Side-chain swaps in an antibody Fv against an archaeal cytosolic protein

Target, a cytosolic protein from Archaea or one domain of it: MVDCNQEELKNKCACTYSSCSRRGKCCKCIEYHLSMNELPGCIFAKISKGAERSYNRSFKYFAKLVLDQ

Starting Fv, numbered sequentially along each chain: VH: EVQLLESGGGLVQPGGSLRLSCAASGFDFEYFLISWVRQAPGKGLEWVSSINTNGGRTYYADSVKGRFTISRDNSKNTLYLQMNSLRAEDTAVYYCARDGFGSIDEDDDEDVWGQGTTVTVSS VL: QAVLTQPASLSASPGASASLTCTLRSGDSIADFDIYWYQQKPGSPPQYLLRYDLDDVKQQGSGVPSRFSGSKDASANAGILLISGLQSEDEADYYCMIKHFPALVFGGGTKLTVL

A model of the two together, with the target as the first chain:
Amino acid sequence: MVDCNQEELKNKCACTYSSCSRRGKCCKCIEYHLSMNELPGCIFAKISKGAERSYNRSFKYFAKLVLDQ
Amino acid sequence: EVQLLESGGGLVQPGGSLRLSCAASGFDFEYFLISWVRQAPGKGLEWVSSINTNGGRTYYADSVKGRFTISRDNSKNTLYLQMNSLRAEDTAVYYCARDGFGSIDEDDDEDVWGQGTTVTVSS
Amino acid sequence: QAVLTQPASLSASPGASASLTCTLRSGDSIADFDIYWYQQKPGSPPQYLLRYDLDDVKQQGSGVPSRFSGSKDASANAGILLISGLQSEDEADYYCMIKHFPALVFGGGTKLTVL
């Protein structure tokens, strides 16, 4: 069994939704967002602080951000 | 031009129901987070509810949870607020508001508010 | 719960400057939030003025004069809207807002009077 260090991942998470029950549980975070055609907030943080802080997590928003770079 | 137009307000007795609509035009509605914000007579602005771009995630102020339901129909460029079990304290002007993106596109750069629709809950 | 506090009223003379404060109460730091500012005139919906973002960059609303500006005062844990060269049409209610996900948190508003 692969045993990811949840406490370390929790501390490294770039998503600013601090009360999220999925912090440190990246596989659950991915499942949750993909079920809604979304990406985790940490992916938006790679583009900019503003992208992450919009809390828009949609595939369409991400595509627009990438194409406008 | 970017526009949001609310409708469906009116006078209703306590315990009653209303459905508000917000018609969007002049922008790609499906790309935006949208919220309902209300303002009671002589009072400040109060967030009511927000919805993500496809309607899969909804959020509510504690004062309206369980009574109000936000939804959107992206094919009709329309946001909705179903208000049930209305109370006197729900009396307000209700605005829909588009959240601006970050500074990626001038047209998308700022929040946009509708003109509001008035809900009066009175016996 | 995050709470933004604004003074209820402020008066200033035409041509002067007005400094409108928006203080974040609770354990949160104003440095962690974009601060949104809105103007509301009687009988009208709120109008977006500007956003002062996390990188200390002002995002001015379309058609908003440059005499409106934003900043933060870290020692007071507050956002600040500065209006220089006050004109009579600047008389309005002013609201600040932060996105404290999932909520939008508004200040109580400041009524600015230009005398």

All structures and binding effects described here are predicted by computation, not measured.

1. The starting design, our first reference, receives three swaps: heavy-chain phenylalanine 101 to valine, heavy-chain aspartate 108 to glutamate and light-chain aspartate 32 to serine. Computed binding is about unchanged, and the reference stays. The smaller valine reaches target Tyr61 but no longer Lys64, while glutamate preserves the salt bridge to that lysine. Serine keeps the hydrogen bond to target Arg53, which comes from the binder's backbone.

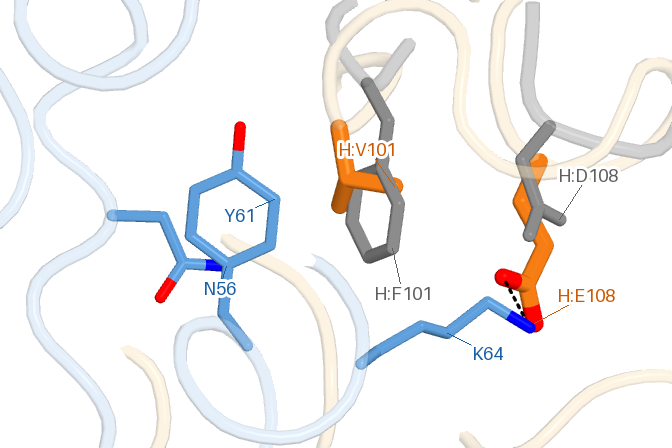
Heavy-chain phenylalanine 101 to valine and aspartate 108 to glutamate, with old side chains gray, new ones orange and target Asn56, Tyr61 and Lys64 blue. Each close-up shows one of several predicted models, with close polar atoms joined by dashes; the text counts only contacts that most of the models share.

2. Swapping heavy-chain glycine 102 to proline and light-chain phenylalanine 101 to histidine is predicted to improve binding, giving a new reference. Glycine only grazes target Tyr61; proline makes a backbone hydrogen bond to it and rests against target Gly50. Histidine, like phenylalanine, lies against target Tyr17 and Tyr55. Proline may stiffen CDR-H3 in a useful shape, although the trial does not separate the two swaps.

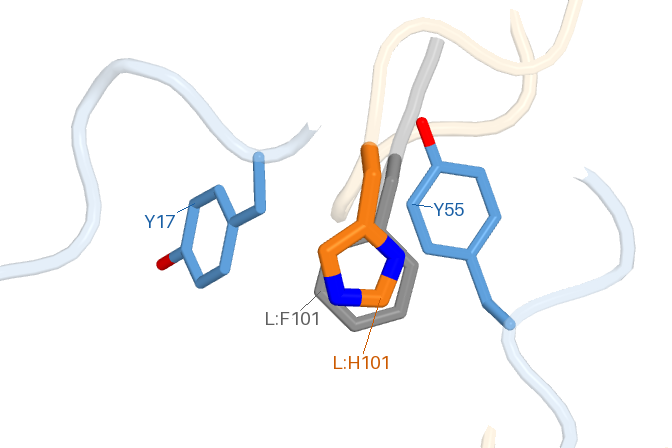
Light-chain phenylalanine 101 to histidine, beside target Tyr17 and Tyr55.

3. The heavy chain changes from glutamate 30 to aspartate, leucine 33 to phenylalanine and arginine 57 to phenylalanine. The variant ranks far lower and is discarded. In the reference, the glutamate pairs with target Lys60, the arginine pairs with target Glu38, and the leucine meets target Tyr55 and Asn56. Disrupted charge pairs or crowding could be responsible, but the variant cannot be placed reliably on the target.

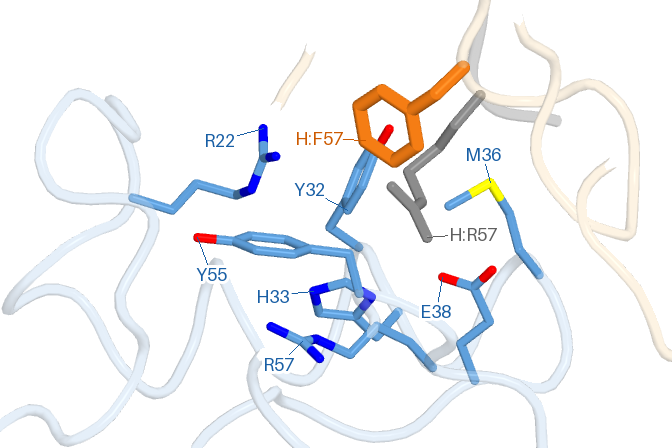
Heavy-chain arginine 57 to phenylalanine, near target Tyr32, Met36 and Glu38.

4. With heavy-chain tyrosine 31 to arginine, aspartate 105 to glycine and aspartate 108 to arginine, computed binding goes down sharply, so the reference stands. Both aspartates originally form salt bridges with target Lys64, and the tyrosine lies against target Lys60. No dependable structure emerges, but removing two acids and adding two arginines near these lysines plausibly causes repulsion.

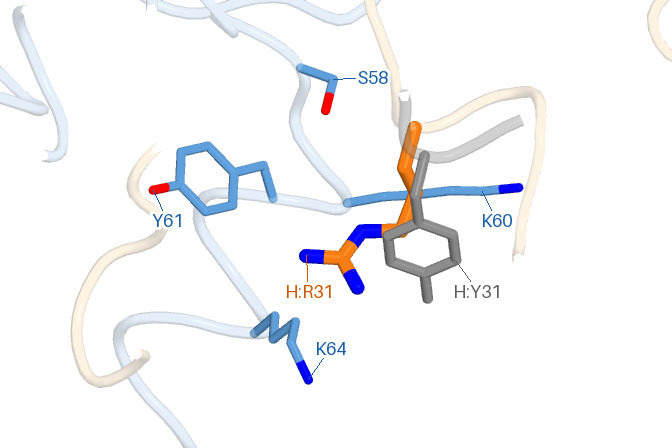
Heavy-chain tyrosine 31 to arginine, overlaid on the reference pose near target Lys60, Tyr61 and Lys64.

5. Heavy-chain tyrosine 31 to arginine now accompanies asparagine 52 to valine and isoleucine 104 to glutamine. The design ranks far lower and is dropped. Its bound arrangement is uncertain, so any explanation rests on the old contacts. Valine cannot reproduce the asparagine's hydrogen bond to target Glu38, arginine may repel target Lys60, and glutamine replaces a nonpolar contact with target Asp68.

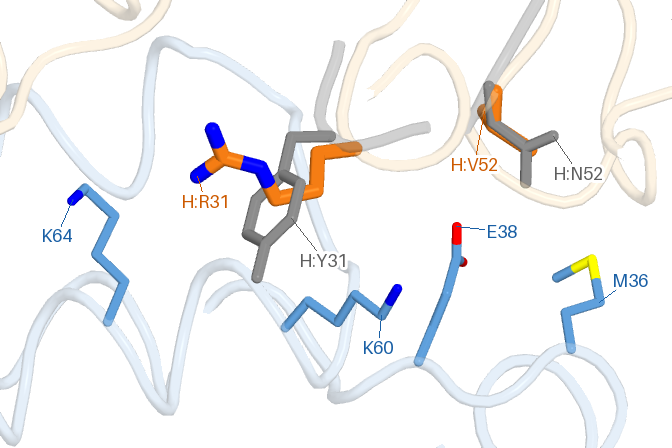
Heavy-chain tyrosine 31 to arginine and asparagine 52 to valine, with target Glu38, Lys60 and Lys64.

6. Changing heavy-chain glutamate 30 to glutamine and asparagine 52 to arginine is predicted to impair binding greatly, and neither swap is kept. Glutamine reduces the salt bridge with target Lys60 to a hydrogen bond. The new arginine pairs with target Glu38, but heavy-chain Arg57 loses its own bridge to that residue. The added positive charge also sits close to the target's Arg57, probably at a cost.

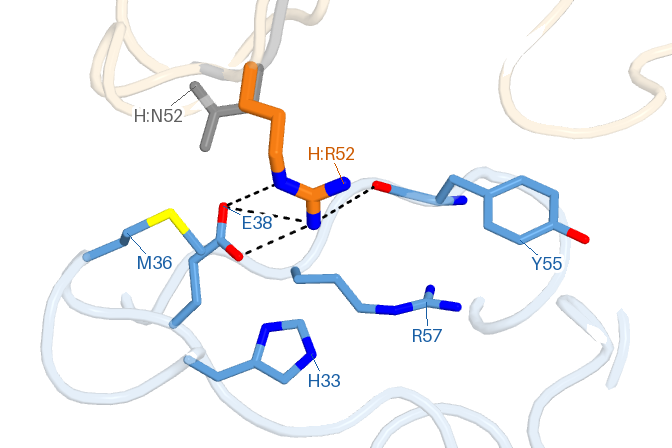
Heavy-chain asparagine 52 to arginine, among target Glu38, Tyr55 and Arg57.

7. This trial combines heavy-chain serine 103 to threonine with light-chain proline 102 to valine. It ranks lower, leaving the reference in place. Threonine gains a hydrogen bond to target Asp68, and valine adds contact with target Tyr55. Elsewhere, however, heavy-chain Thr53 and Phe101 lose their contacts with target Ser58 and Lys64, respectively. The local gains may come at the expense of the wider fit.

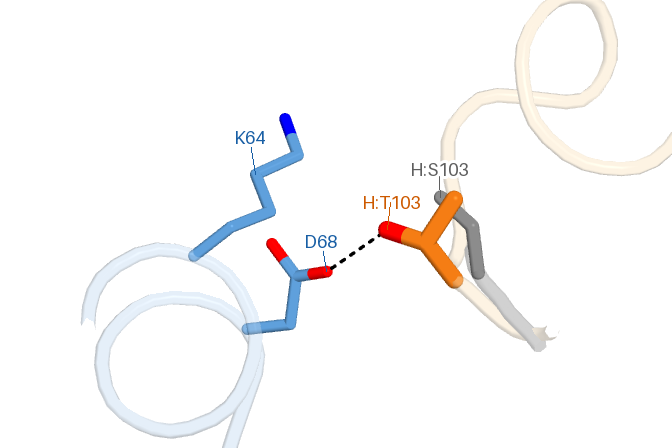
Heavy-chain serine 103 to threonine, beside target Lys64 and Asp68.

8. The swaps are heavy-chain tyrosine 31 to isoleucine, heavy-chain phenylalanine 101 to leucine and light-chain phenylalanine 33 to tyrosine. Computed binding goes up, and this becomes the reference. Isoleucine keeps the backbone hydrogen bond to target Asn56 and touches Lys64 as well as Lys60, perhaps suiting their hydrocarbon stems. Leucine retains target Tyr61 but gives up Lys64, and the new tyrosine settles against target Arg53. Heavy-chain Asp28 gains a salt bridge to target Lys60, while heavy-chain Asp108 loses its bridge to Lys64.

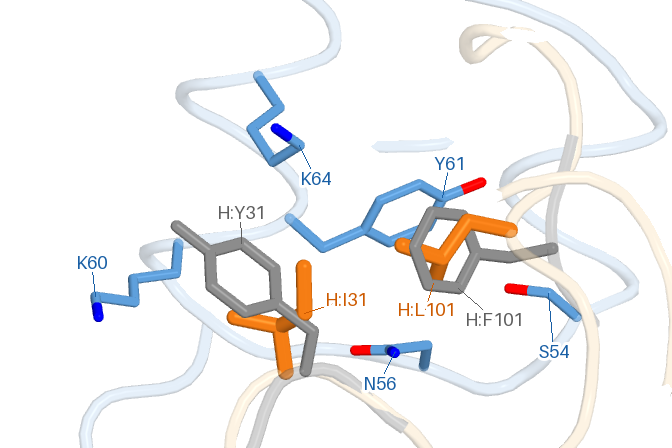
Heavy-chain tyrosine 31 to isoleucine and phenylalanine 101 to leucine, with target Asn56, Lys60, Tyr61 and Lys64.

9. Heavy-chain isoleucine 104 to valine, with light-chain tyrosine 33 to phenylalanine, ranks about level, and the reference is retained. Valine covers the same target residues, Tyr61, Lys64 and Leu65, whereas phenylalanine largely loses touch with target Arg53. Unless the swaps offset each other, the tyrosine hydroxyl seems to contribute little.

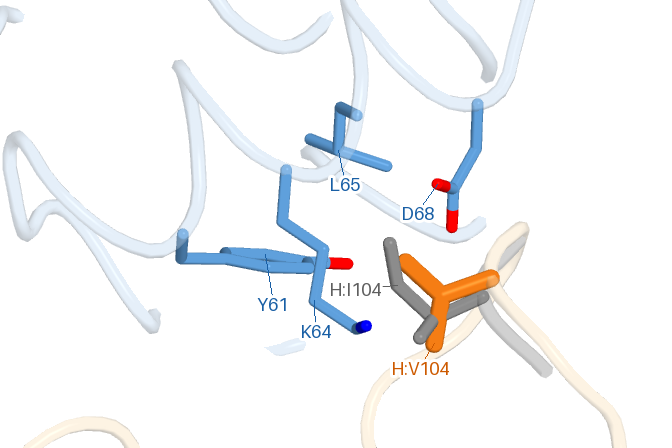
Heavy-chain isoleucine 104 to valine, facing target Tyr61, Lys64 and Leu65.

10. Next come heavy-chain isoleucine 31 to phenylalanine, heavy-chain threonine 53 to serine and light-chain histidine 101 to phenylalanine. Computed binding goes down steeply, and all are rejected. Serine, lacking threonine's methyl group, scarcely reaches target Ser58. Both phenylalanines keep the existing contacts, and the heavy-chain one adds target Tyr61. The contacts do not explain so large a drop.

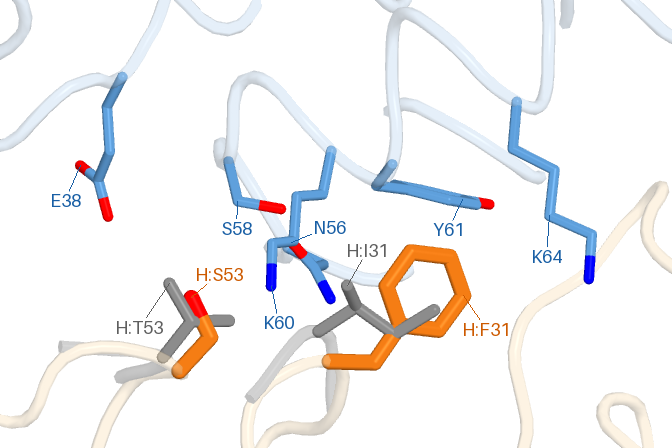
Heavy-chain isoleucine 31 to phenylalanine and threonine 53 to serine, near target Ser58, Lys60 and Tyr61.

11. Swapping heavy-chain phenylalanine 32 to glutamate, asparagine 52 to threonine and threonine 53 to asparagine is predicted to impair binding, so the reference holds. The glutamate, like its predecessor, only brushes target Asn56. The new asparagine hydrogen-bonds to target Ser58, but the bond to target Glu38 disappears, possibly because threonine's hydroxyl has less reach than an amide.

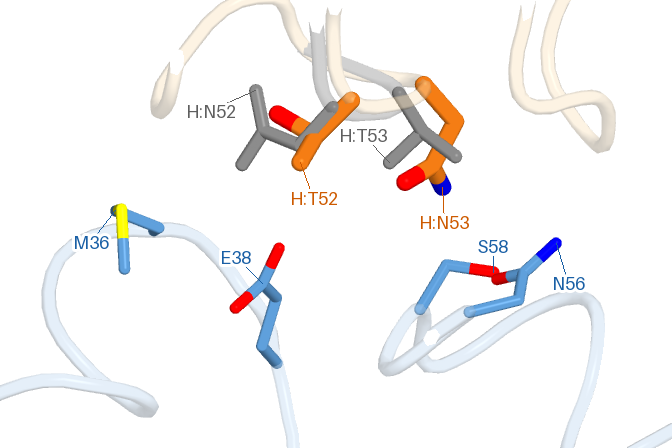
Heavy-chain asparagine 52 to threonine and threonine 53 to asparagine, with target Glu38 and Ser58.

12. A variant carrying heavy-chain phenylalanine 32 to leucine, heavy-chain serine 103 to threonine and light-chain tyrosine 33 to tryptophan ranks lower and is set aside. Leucine and tryptophan leave their contacts much as before, but threonine loses the hydrogen bond that serine now makes to target Ser48. Both trials containing this threonine rank lower, suggesting, without isolating the cause, that branching suits this loop position poorly.

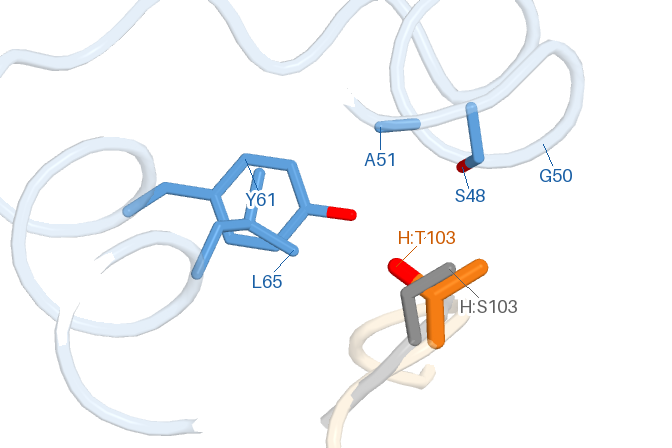
Heavy-chain serine 103 to threonine, near target Ser48, Tyr61 and Leu65.

13. Heavy-chain arginine 57 to serine, serine 103 to glycine and isoleucine 104 to leucine together rank higher and form the new reference. The new serine hydrogen-bonds to target Tyr32, giving up arginine's salt bridge to target Glu38. Glycine forfeits the bond to target Ser48, and leucine keeps target Tyr61, Lys64 and Leu65. Heavy-chain Leu101 now reaches target Asn56, and light-chain Lys99 reaches target Tyr55, so reduced bulk may let the loops seat better.

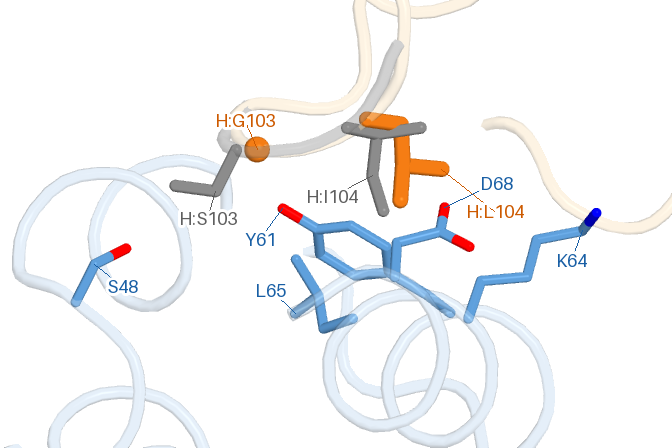
Heavy-chain serine 103 to glycine and isoleucine 104 to leucine, with target Ser48, Tyr61, Lys64 and Leu65.

14. With heavy-chain asparagine 54 to aspartate, heavy-chain leucine 104 to phenylalanine and light-chain aspartate 55 to tryptophan, computed binding goes far down, and the reference is unchanged. The new aspartate lacks an amide donor and loses the hydrogen bond to the backbone of target Met36. Phenylalanine trades target Tyr61 for Asp68, perhaps a poorer partner for a nonpolar ring. Tryptophan's added contact with target Lys49 apparently cannot compensate.

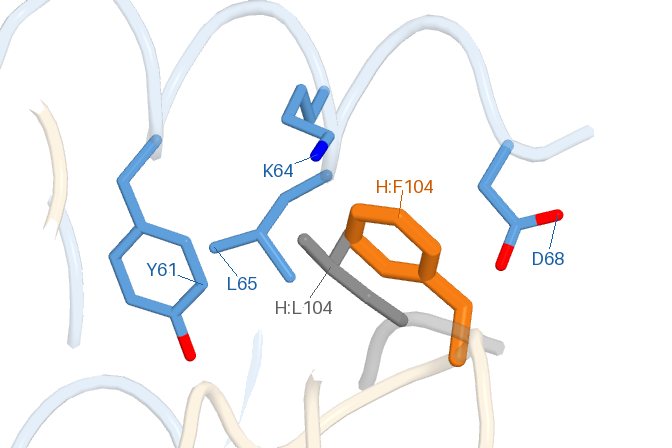
Heavy-chain leucine 104 to phenylalanine, facing target Tyr61, Lys64, Leu65 and Asp68.

15. Heavy-chain tyrosine 59 to asparagine and light-chain aspartate 32 to proline leave computed binding about the same and are not adopted. The tyrosine's marginal contact with target Tyr32 vanishes, as does the hydrogen bond from heavy-chain Ser57. Proline preserves the backbone bond to target Arg53, as serine does in trial 1, suggesting that the side chain matters little here.

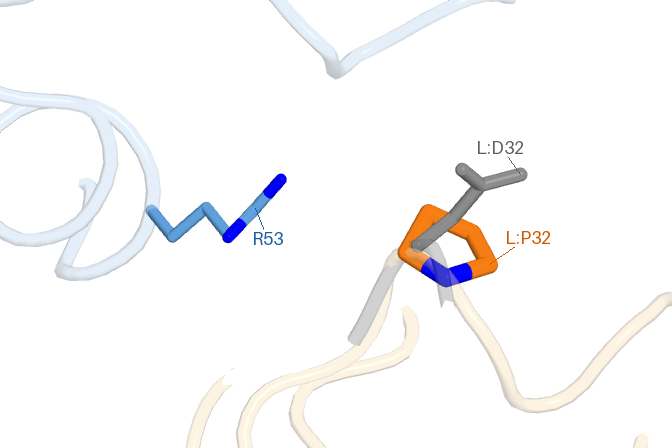
Light-chain aspartate 32 to proline, beside target Arg53.

The best design is the reference from trial 13, which accumulates the swaps of trials 2, 8 and 13. It ranks far higher than the start, and its interface is predicted with moderate confidence.

Final sequence: VH: EVQLLESGGGLVQPGGSLRLSCAASGFDFEIFLISWVRQAPGKGLEWVSSINTNGGSTYYADSVKGRFTISRDNSKNTLYLQMNSLRAEDTAVYYCARDGLPGLDEDDDEDVWGQGTTVTVSS VL: QAVLTQPASLSASPGASASLTCTLRSGDSIADYDIYWYQQKPGSPPQYLLRYDLDDVKQQGSGVPSRFSGSKDASANAGILLISGLQSEDEADYYCMIKHHPALVFGGGTKLTVL

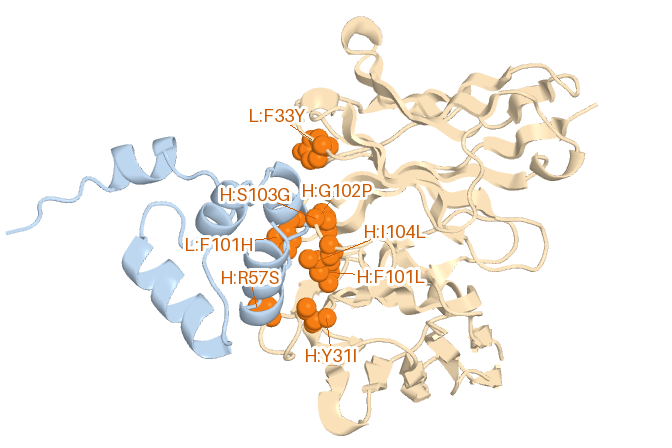
The final complex, with the target pale blue, the binder pale orange and side chains that differ from the start as orange spheres.

Against this target, the predictions favor medium-sized aliphatic side chains at heavy-chain positions 31, 101 and 104, covering the target helix that bears Lys60, Tyr61, Lys64 and Leu65, with proline and glycine at heavy-chain 102 and 103. They also favor keeping the polar partners: heavy-chain Glu30 for target Lys60, heavy-chain Asn52 and Asn54 for target Glu38 and the Met36 backbone, and heavy-chain Thr53 for target Ser58. A small serine suffices at heavy-chain 57. Light-chain His101 and Pro102 cover target Tyr17, with the histidine also meeting Tyr55, while light-chain position 32 tolerates varied side chains.

The predictions disfavor added positive charge near target Lys60, Lys64 or Arg57, loss of the CDR-H2 amides, threonine at heavy-chain 103, and phenylalanine at heavy-chain 31 or 104. Because every trial combines swaps, each single-position preference remains an inference.